# Antibody Fv variants against a DUF7718 domain-containing protein from Nitrospirota

Target sequence: MDKEYFLELEEGTIAYIYFKTENGDVVEFVVKLLLMLEGKWHEIMRYDSGHDCPHKDILNINGDVIRKIWYDFLDNGQALTMAITDMKENFEFYKERYQKWLKGN

Starting Fv, numbered sequentially along each chain: VH: QVQLQQWGAGLLKPSETLSLTCAVYGGSFGSASWSWIRQPPGKGLEWIGEIMPNGITKYNPSLKSRVTISVDTSKNQFSLKLSSVTAADTAVYYCARVVVRPSGSILINWGQGTLVTVSS VL: DVVMTQSPLSLPVTPGEPASISCRSSQSLLDIQGNNDLDWYLQKPGQSPQLLIYLVSNRDSGVPDRFSGSGSGTDFTLKISRVEAEDVGVYYCMQSYERPYTFGQGTKVEIK

Modelled complex:
Amino acid sequence: MDKEYFLELEEGTIAYIYFKTENGDVVEFVVKLLLMLEGKWHEIMRYDSGHDCPHKDILNINGDVIRKIWYDFLDNGQALTMAITDMKENFEFYKERYQKWLKGN
Amino acid sequence: QVQLQQWGAGLLKPSETLSLTCAVYGGSFGSASWSWIRQPPGKGLEWIGEIMPNGITKYNPSLKSRVTISVDTSKNQFSLKLSSVTAADTAVYYCARVVVRPSGSILINWGQGTLVTVSS
Amino acid sequence: DVVMTQSPLSLPVTPGEPASISCRSSQSLLDIQGNNDLDWYLQKPGQSPQLLIYLVSNRDSGVPDRFSGSGSGTDFTLKISRVEAEDVGVYYCMQSYERPYTFGQGTKVEIK
Repeated sequence: MDKEYFLELEEGTIAYIYFKTENGDVVEFVVKLLLMLEGKWHEIMRYDSGHDCPHKDILNINGDVIRKIWYDFLDNGQALTMAITDMKENFEFYKERYQKWLKGN
Repeated sequence: QVQLQQWGAGLLKPSETLSLTCAVYGGSFGSASWSWIRQPPGKGLEWIGEIMPNGITKYNPSLKSRVTISVDTSKNQFSLKLSSVTAADTAVYYCARVVVRPSGSILINWGQGTLVTVSS
Repeated sequence: DVVMTQSPLSLPVTPGEPASISCRSSQSLLDIQGNNDLDWYLQKPGQSPQLLIYLVSNRDSGVPDRFSGSGSGTDFTLKISRVEAEDVGVYYCMQSYERPYTFGQGTKVEIK
């Protein structure tokens, strides 16, 4: 079973969520933090289950991954829940950090 | 405080295309998801589909490829088109806002409803 | 598709007495977050549907505490502890566990 949706965190800031389950277990997921800038949605942070291990990617203004954090102590279901919670609780910090990089601060 | 107002032609002939528009007031448009639901006279509710940010759409398989939901961001409006209508498509059509959660979704701020009658 | 089955389909009630509406799903609505993705809507005569209860048991803003929801997995219940005249209308359960979202057939509550 696949599920795909967007959570509105605030106007102009959304989380994209995709996950796939088999037998009640999360076998694949992607969670992206997206910021609206100049009429386009920009991915500024991503959690995903690629490379057989849950991890978080932090992206710069060029779309390059500048930091990767591995969560090898979590299964995909735990990592998905953590990712959604992180988006809901910390998106203002991630947005503010990204906007400072745009301004060269 | 979000309010939805809807309009469109209420009388169609078989094979025509149903076209309805819903205008959104008092809230965020581009970051939200929007849905259409219908209710045949004297019967229950049927979810038609939704459109999400970035233009992603999900449709009820029962309507197959006859359904198109689209947005006009400049006017804060979204629309429903249902092609090749028959008498079975006679219903009150509602627009609604989708509040998405990690656990499920709810339909709120429903429009006033538009009766669409397909003549036999 | 997840099939939602309500009973009864018609529920005449005497004002001041309790009412109970059953909703059953063709599969478990328990999601990976540990919640059952089951909501209740009320459509009063001549009105659009409105949210009443979300995630089984949470009342929407402004919903009187005489409304309560319970259940898990595949079996869910809406109760009205003391029916009032303003509670008449058609009650629908809806699942949003998977698309397409599906409703029960509706339960018409009316004063006898």

All structures and binding outcomes described here were computed, and none was measured.

## 1. Light-chain R99L

The light-chain R99L variant was predicted to bind far more weakly than its parent, the starting design. In the parent, Arg99 of CDR-L3 hydrogen-bonded to the backbone of target Glu4, in a strand near the N-terminus. A leucine side chain cannot make that bond, which may have contributed to the loss. The variant had no reliable modelled pose, so its contacts could not be compared, and Arg99 was kept.

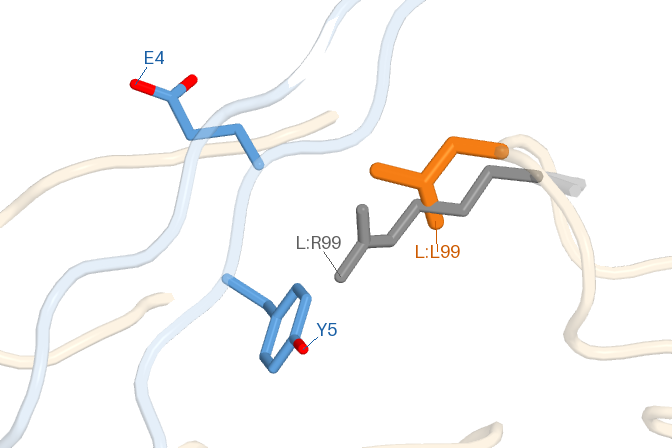
Light-chain R99L near target Glu4 and Tyr5, with the old side chain in gray, the new one in orange and target residues in blue. Throughout, dashed lines are the polar contacts of just the one model drawn; only those that persist from model to model count as bonds in the text.

## 2. Heavy-chain P102E

With heavy-chain P102E, predicted binding became much tighter. Pro102 in CDR-H3 had packed against target Leu7 and Ile84, whereas the glutamate only grazed Lys88, on a target helix. Elsewhere, light-chain Gln33 gained a hydrogen bond to target Tyr5, and light-chain Ser96 gained a backbone hydrogen bond to target Lys3. Heavy-chain Ser28 lost its hydrogen bond to target Glu8, and heavy-chain Met52 and Val100 stopped packing on target Tyr5 and Phe6, respectively.

An acid suits the neighborhood of a lysine, but so faint a contact hardly explained the gain. Removing the rigid proline may also have let the loop and the wider interface settle differently. This variant became the parent.

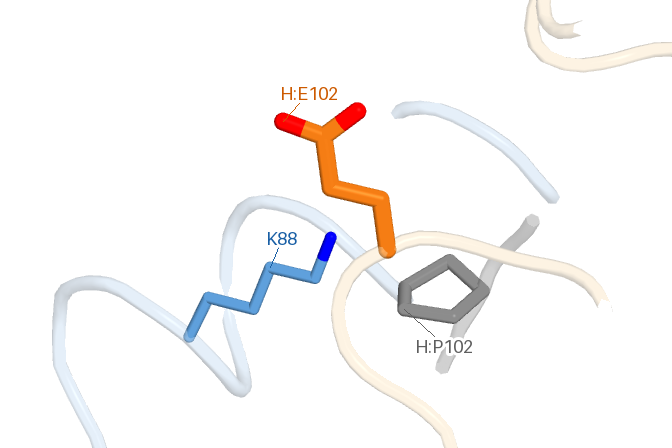
Heavy-chain P102E beside target Lys88, with the old binder laid onto the new pose.

## 3. Heavy-chain G30S

Heavy-chain G30S left predicted binding essentially unchanged. Gly30 in CDR-H1 had made only glancing contact with target Trp41, and the serine brushed both Trp41 and Met36 without packing firmly on either. The backbone hydrogen bond between light-chain Ser96 and target Lys3 disappeared. A small polar side chain seemed to offer little to these hydrophobic neighbors, and the mutation was not retained.

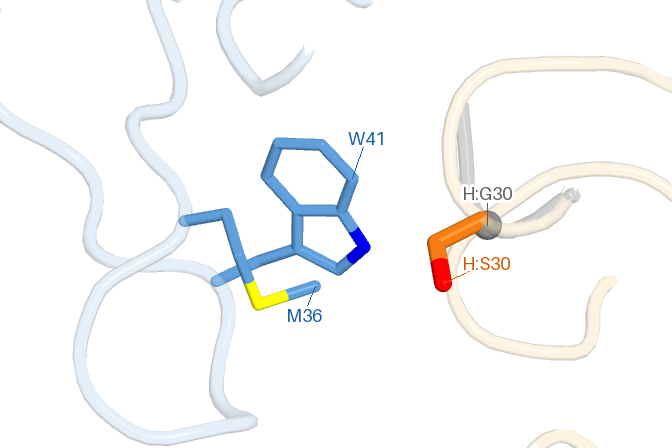
Heavy-chain G30S with target Met36 and Trp41.

## 4. Heavy-chain N54F

The heavy-chain N54F variant was predicted to bind more tightly than the parent. Asn54 in CDR-H2 had scarcely reached target Phe6 and Trp41. Phenylalanine packed against both and against Leu34, three hydrophobic residues presented by the target's strands. Heavy-chain Ser31 also came to rest on Trp41, giving up its hydrogen bond to the backbone of target Gly12.

The likely explanation was that an aromatic ring covered this nonpolar patch better than a short polar amide. N54F joined P102E in the parent.

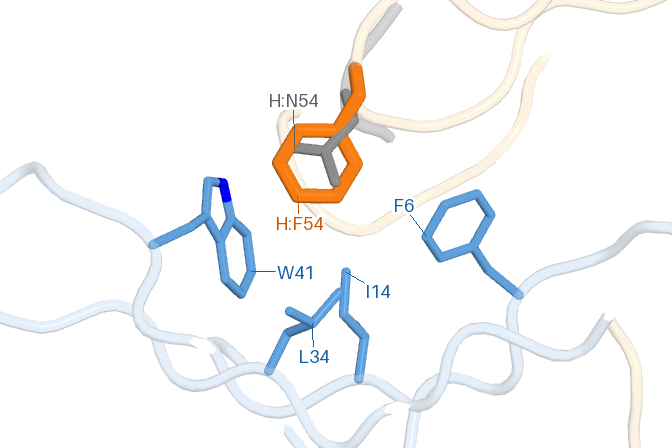
Heavy-chain N54F with target Phe6, Ile14, Leu34 and Trp41.

## 5. Light-chain R99Y

Light-chain R99Y weakened predicted binding. Like the arginine it replaced, Tyr99 hydrogen-bonded to the backbone of target Glu4. Light-chain Gln33 gained packing on target Ile84, while heavy-chain Ser28 lost its packing on target Glu11.

The hydrogen bond alone was therefore not enough to match the parent. Both leucine and tyrosine removed a positive charge near target Glu4, suggesting that arginine's charge or its long, flexible shape also mattered. Arg99 stayed.

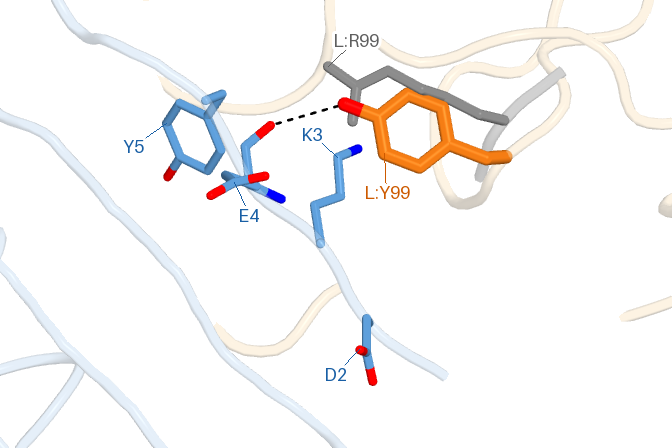
Light-chain R99Y with target Asp2, Lys3, Glu4 and Tyr5.

## 6. Heavy-chain E102D

The heavy-chain E102D variant was predicted to bind about as tightly as the parent. In the parent's model, which now included Phe54, Glu102 formed a salt bridge with target Lys88. The shorter aspartate preserved that bridge and added a backbone hydrogen bond to the same lysine, with no evident benefit. The position appeared to accept either acid, and the glutamate was kept.

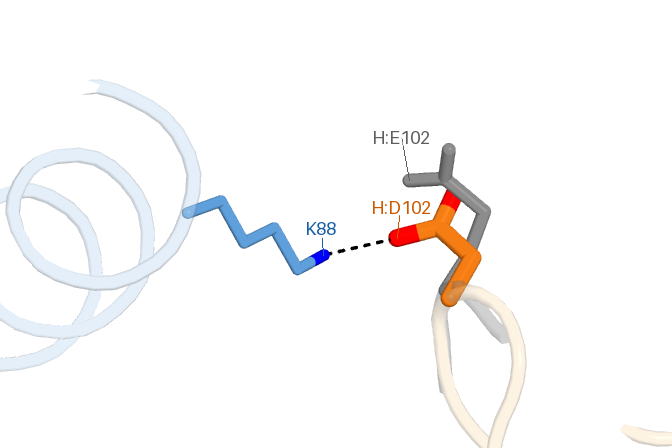
Heavy-chain E102D with target Lys88.

## 7. Heavy-chain G30S with Phe54 present

Heavy-chain G30S, now made in the parent carrying Phe54, again had no clear effect on predicted binding. As before, glycine lightly touched target Trp41, and serine lightly touched Met36 as well. Better packing on Trp41 by heavy-chain Phe54 had apparently not made this peripheral position more useful, and Gly30 remained.

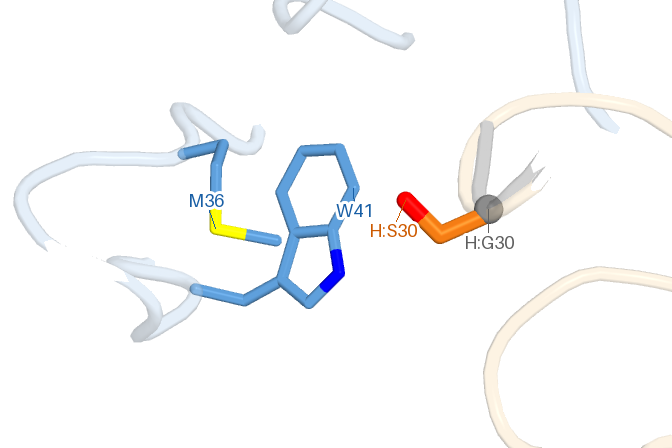
Heavy-chain G30S next to target Met36 and Trp41.

## 8. Heavy-chain I56F

For heavy-chain I56F, the prediction was much weaker binding. Ile56 in CDR-H2 had packed on target Glu4 and Phe6. Phenylalanine kept both contacts and reached target Tyr16 too, but light-chain Gln33 lost its hydrogen bond to target Tyr5.

The local contacts did not explain the drop. One possibility was that the ring, bulkier than a residue that already fitted, nudged the Fv out of its preferred placement. The parent kept Ile56.

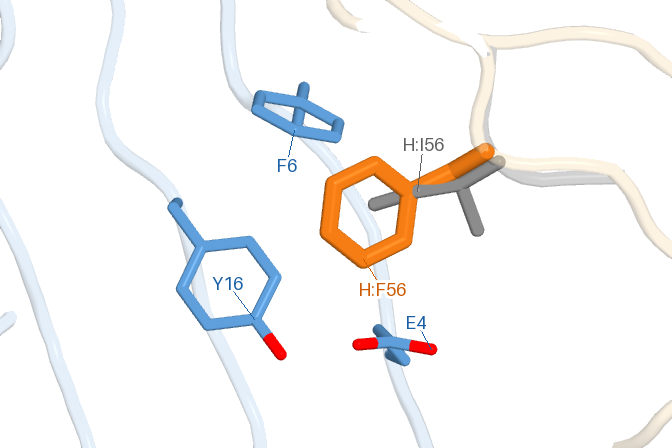
Heavy-chain I56F with target Glu4, Phe6 and Tyr16.

## 9. Light-chain Y97D

Predicted binding held roughly level with light-chain Y97D. Tyr97 in CDR-L3 had packed on target Met1 and made a backbone hydrogen bond to target Lys3. Aspartate exchanged these for a salt bridge with Lys3, and neighboring light-chain Glu98 took over the packing on Met1. Light-chain Ser96 lost its backbone hydrogen bond to Lys3.

The new charge pair and the replacement packing plausibly made up for what was lost. With no net gain, the mutation was not carried forward.

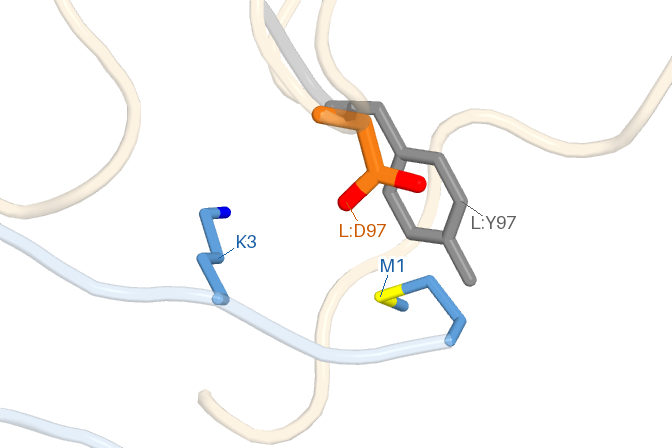
Light-chain Y97D with target Met1 and Lys3.

## 10. Light-chain I32L

Light-chain I32L was predicted to bind far more weakly. Ile32 in CDR-L1 had packed against both Phe19, on a target strand, and Leu80, on a target helix. Leucine kept only Phe19, and the backbone hydrogen bond from light-chain Ser96 to target Lys3 was also lost.

That bond had vanished in neutral variants too, so the missing Leu80 contact was the likelier cause. The two side chains are the same size but branch at different carbons, which suggested that this site was sensitive to shape. Ile32 was retained.

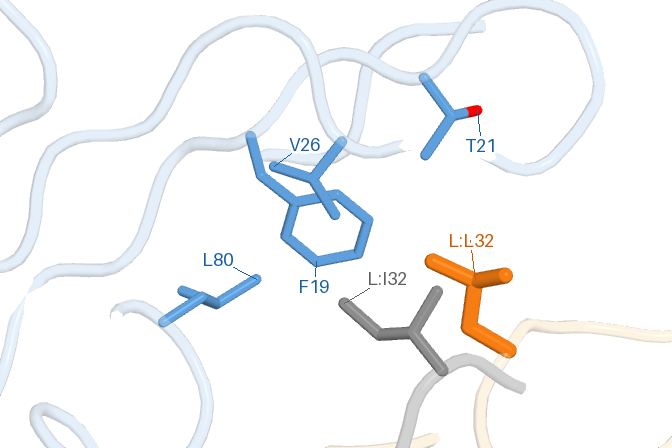
Light-chain I32L with target Phe19, Thr21, Val26 and Leu80.

## 11. Light-chain Y97R

A large loss in predicted binding followed light-chain Y97R. The arginine gave up tyrosine's packing on target Met1 and its backbone hydrogen bond to target Lys3, leaving only marginal contact with that lysine. Light-chain Gln33 also lost its hydrogen bond to target Tyr5.

Aspartate had been tolerated here, so the aromatic ring itself seemed dispensable. Arginine, however, supplied no replacement interaction and put a positive charge near Lys3, where repulsion was plausible. Tyr97 stayed in the parent.

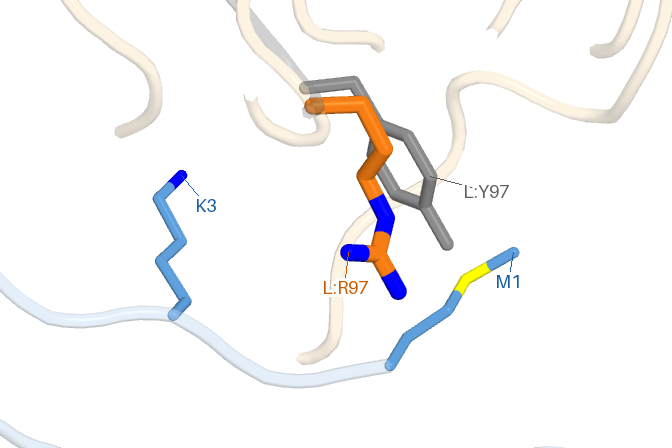
Light-chain Y97R with target Met1 and Lys3.

## 12. Heavy-chain G104W

The heavy-chain G104W variant was predicted to bind more weakly than the parent. Despite its size, tryptophan at this CDR-H3 position only skimmed target Lys3, as glycine had. Heavy-chain Arg97 gained a salt bridge with target Glu8 and heavy-chain Ser103 packed on target Tyr5, while light-chain Gln33 lost its hydrogen bond to that tyrosine.

The ring found no surface to pack against, and replacing a flexible glycine may have reshaped the loop unfavorably. The mutation was dropped.

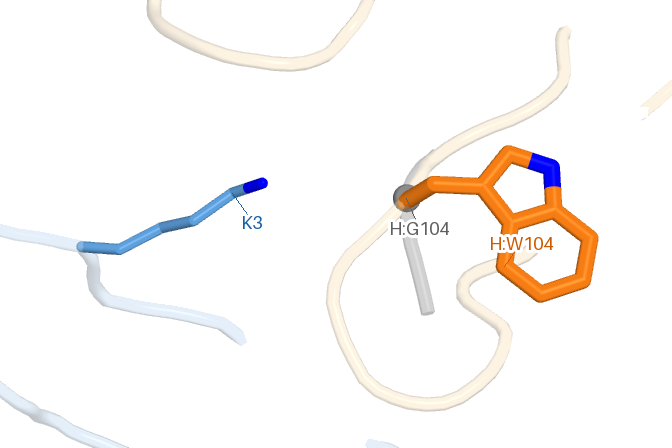
Heavy-chain G104W with target Lys3.

## 13. Heavy-chain S31G

Heavy-chain S31G made little difference to predicted binding. Ser31 in CDR-H1 had packed on target Trp41, whereas glycine only grazed Trp41 and Ile14. The backbone hydrogen bond between light-chain Ser96 and target Lys3 was lost again. The serine's packing seemed to contribute little, perhaps because heavy-chain Phe54 already covered Trp41. The parent was unchanged.

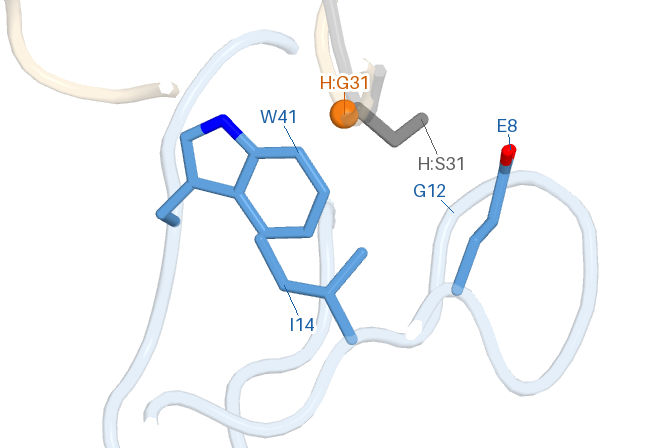
Heavy-chain S31G with target Glu8, Gly12, Ile14 and Trp41.

## 14. Heavy-chain R101K

With heavy-chain R101K, the Fv was predicted to bind about as well as before. Arg101 in CDR-H3 had lain at the fringe of target Leu7 and Lys88, and lysine made no consistent contact with the target. The swap preserved the charge and removed only faint contacts, which probably explained its neutrality. Arg101 was kept.

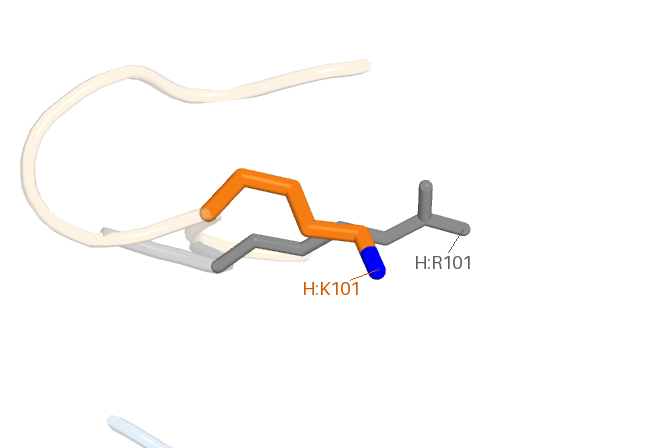
Heavy-chain R101K, with no target residue close enough to be drawn.

## 15. Heavy-chain P53V

Heavy-chain P53V sharply weakened predicted binding. Pro53 in CDR-H2 had packed on target Phe6 and Ile14, and valine kept both while adding Trp41. Elsewhere, heavy-chain Ile56 lost its packing on target Glu4, heavy-chain Val100 lost its packing on target Leu7, and light-chain Ser96 lost its backbone hydrogen bond to target Lys3.

These scattered losses suggested that proline's constrained backbone helped position CDR-H2 and, through it, the rest of the interface. Pro53 was retained.

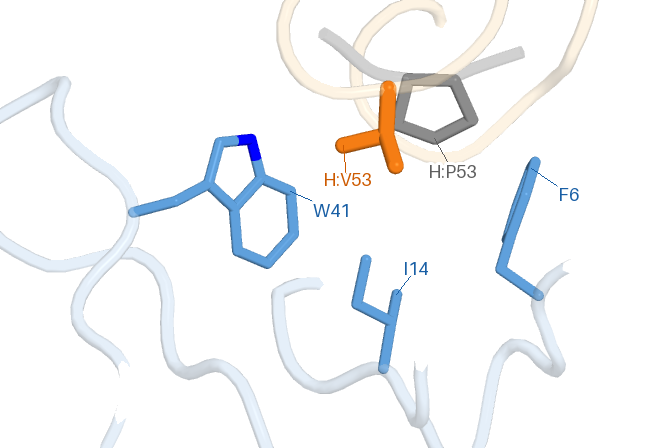
Heavy-chain P53V with target Phe6, Ile14 and Trp41.

## The final design and what the target favors

The best design carried heavy-chain N54F/P102E. It was predicted to bind much more tightly than the starting Fv, and its interface was modelled with confidence.

Final sequence: VH: QVQLQQWGAGLLKPSETLSLTCAVYGGSFGSASWSWIRQPPGKGLEWIGEIMPFGITKYNPSLKSRVTISVDTSKNQFSLKLSSVTAADTAVYYCARVVVRESGSILINWGQGTLVTVSS VL: DVVMTQSPLSLPVTPGEPASISCRSSQSLLDIQGNNDLDWYLQKPGQSPQLLIYLVSNRDSGVPDRFSGSGSGTDFTLKISRVEAEDVGVYYCMQSYERPYTFGQGTKVEIK

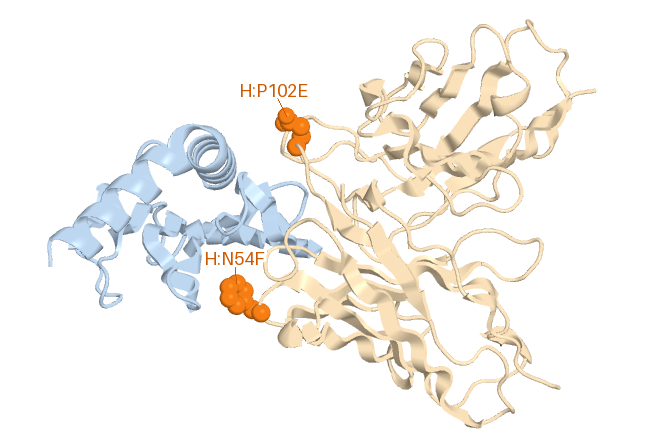
The whole final complex, with the target in pale blue, the binder in pale orange and the side chains that differ from the start as orange spheres.

The predictions favored well-fitted hydrophobic side chains against the target's strands. An aromatic ring at heavy-chain position 54 covered target Phe6, Leu34 and Trp41, supported by heavy-chain Pro53 on Phe6 and Ile14 and by Ile56 on Glu4 and Phe6. Light-chain Ile32 spanned target Phe19 and Leu80.

Around this packing, the models favored complementary polar groups: either acid at heavy-chain position 102 facing target Lys88, arginine at light-chain position 99 by the Glu4 backbone, and tyrosine or aspartate at light-chain position 97 near Lys3. Heavy-chain Lys58 and light-chain Asp37 formed salt bridges with target Glu4 and Lys3, respectively, but neither was varied. Light-chain Gln33 was not varied either, though its hydrogen bond to target Tyr5 appeared with the largest gain and was missing from several weaker variants. Heavy-chain positions 30, 31 and 101 tolerated the modest changes tried.

The predictions disfavored large rings at heavy-chain positions 56 and 104, valine in place of heavy-chain Pro53, leucine in place of light-chain Ile32, arginine at light-chain position 97, and both uncharged replacements for light-chain Arg99. Extra contacts did not by themselves tighten predicted binding, so a new side chain was best judged by what happened across the whole interface.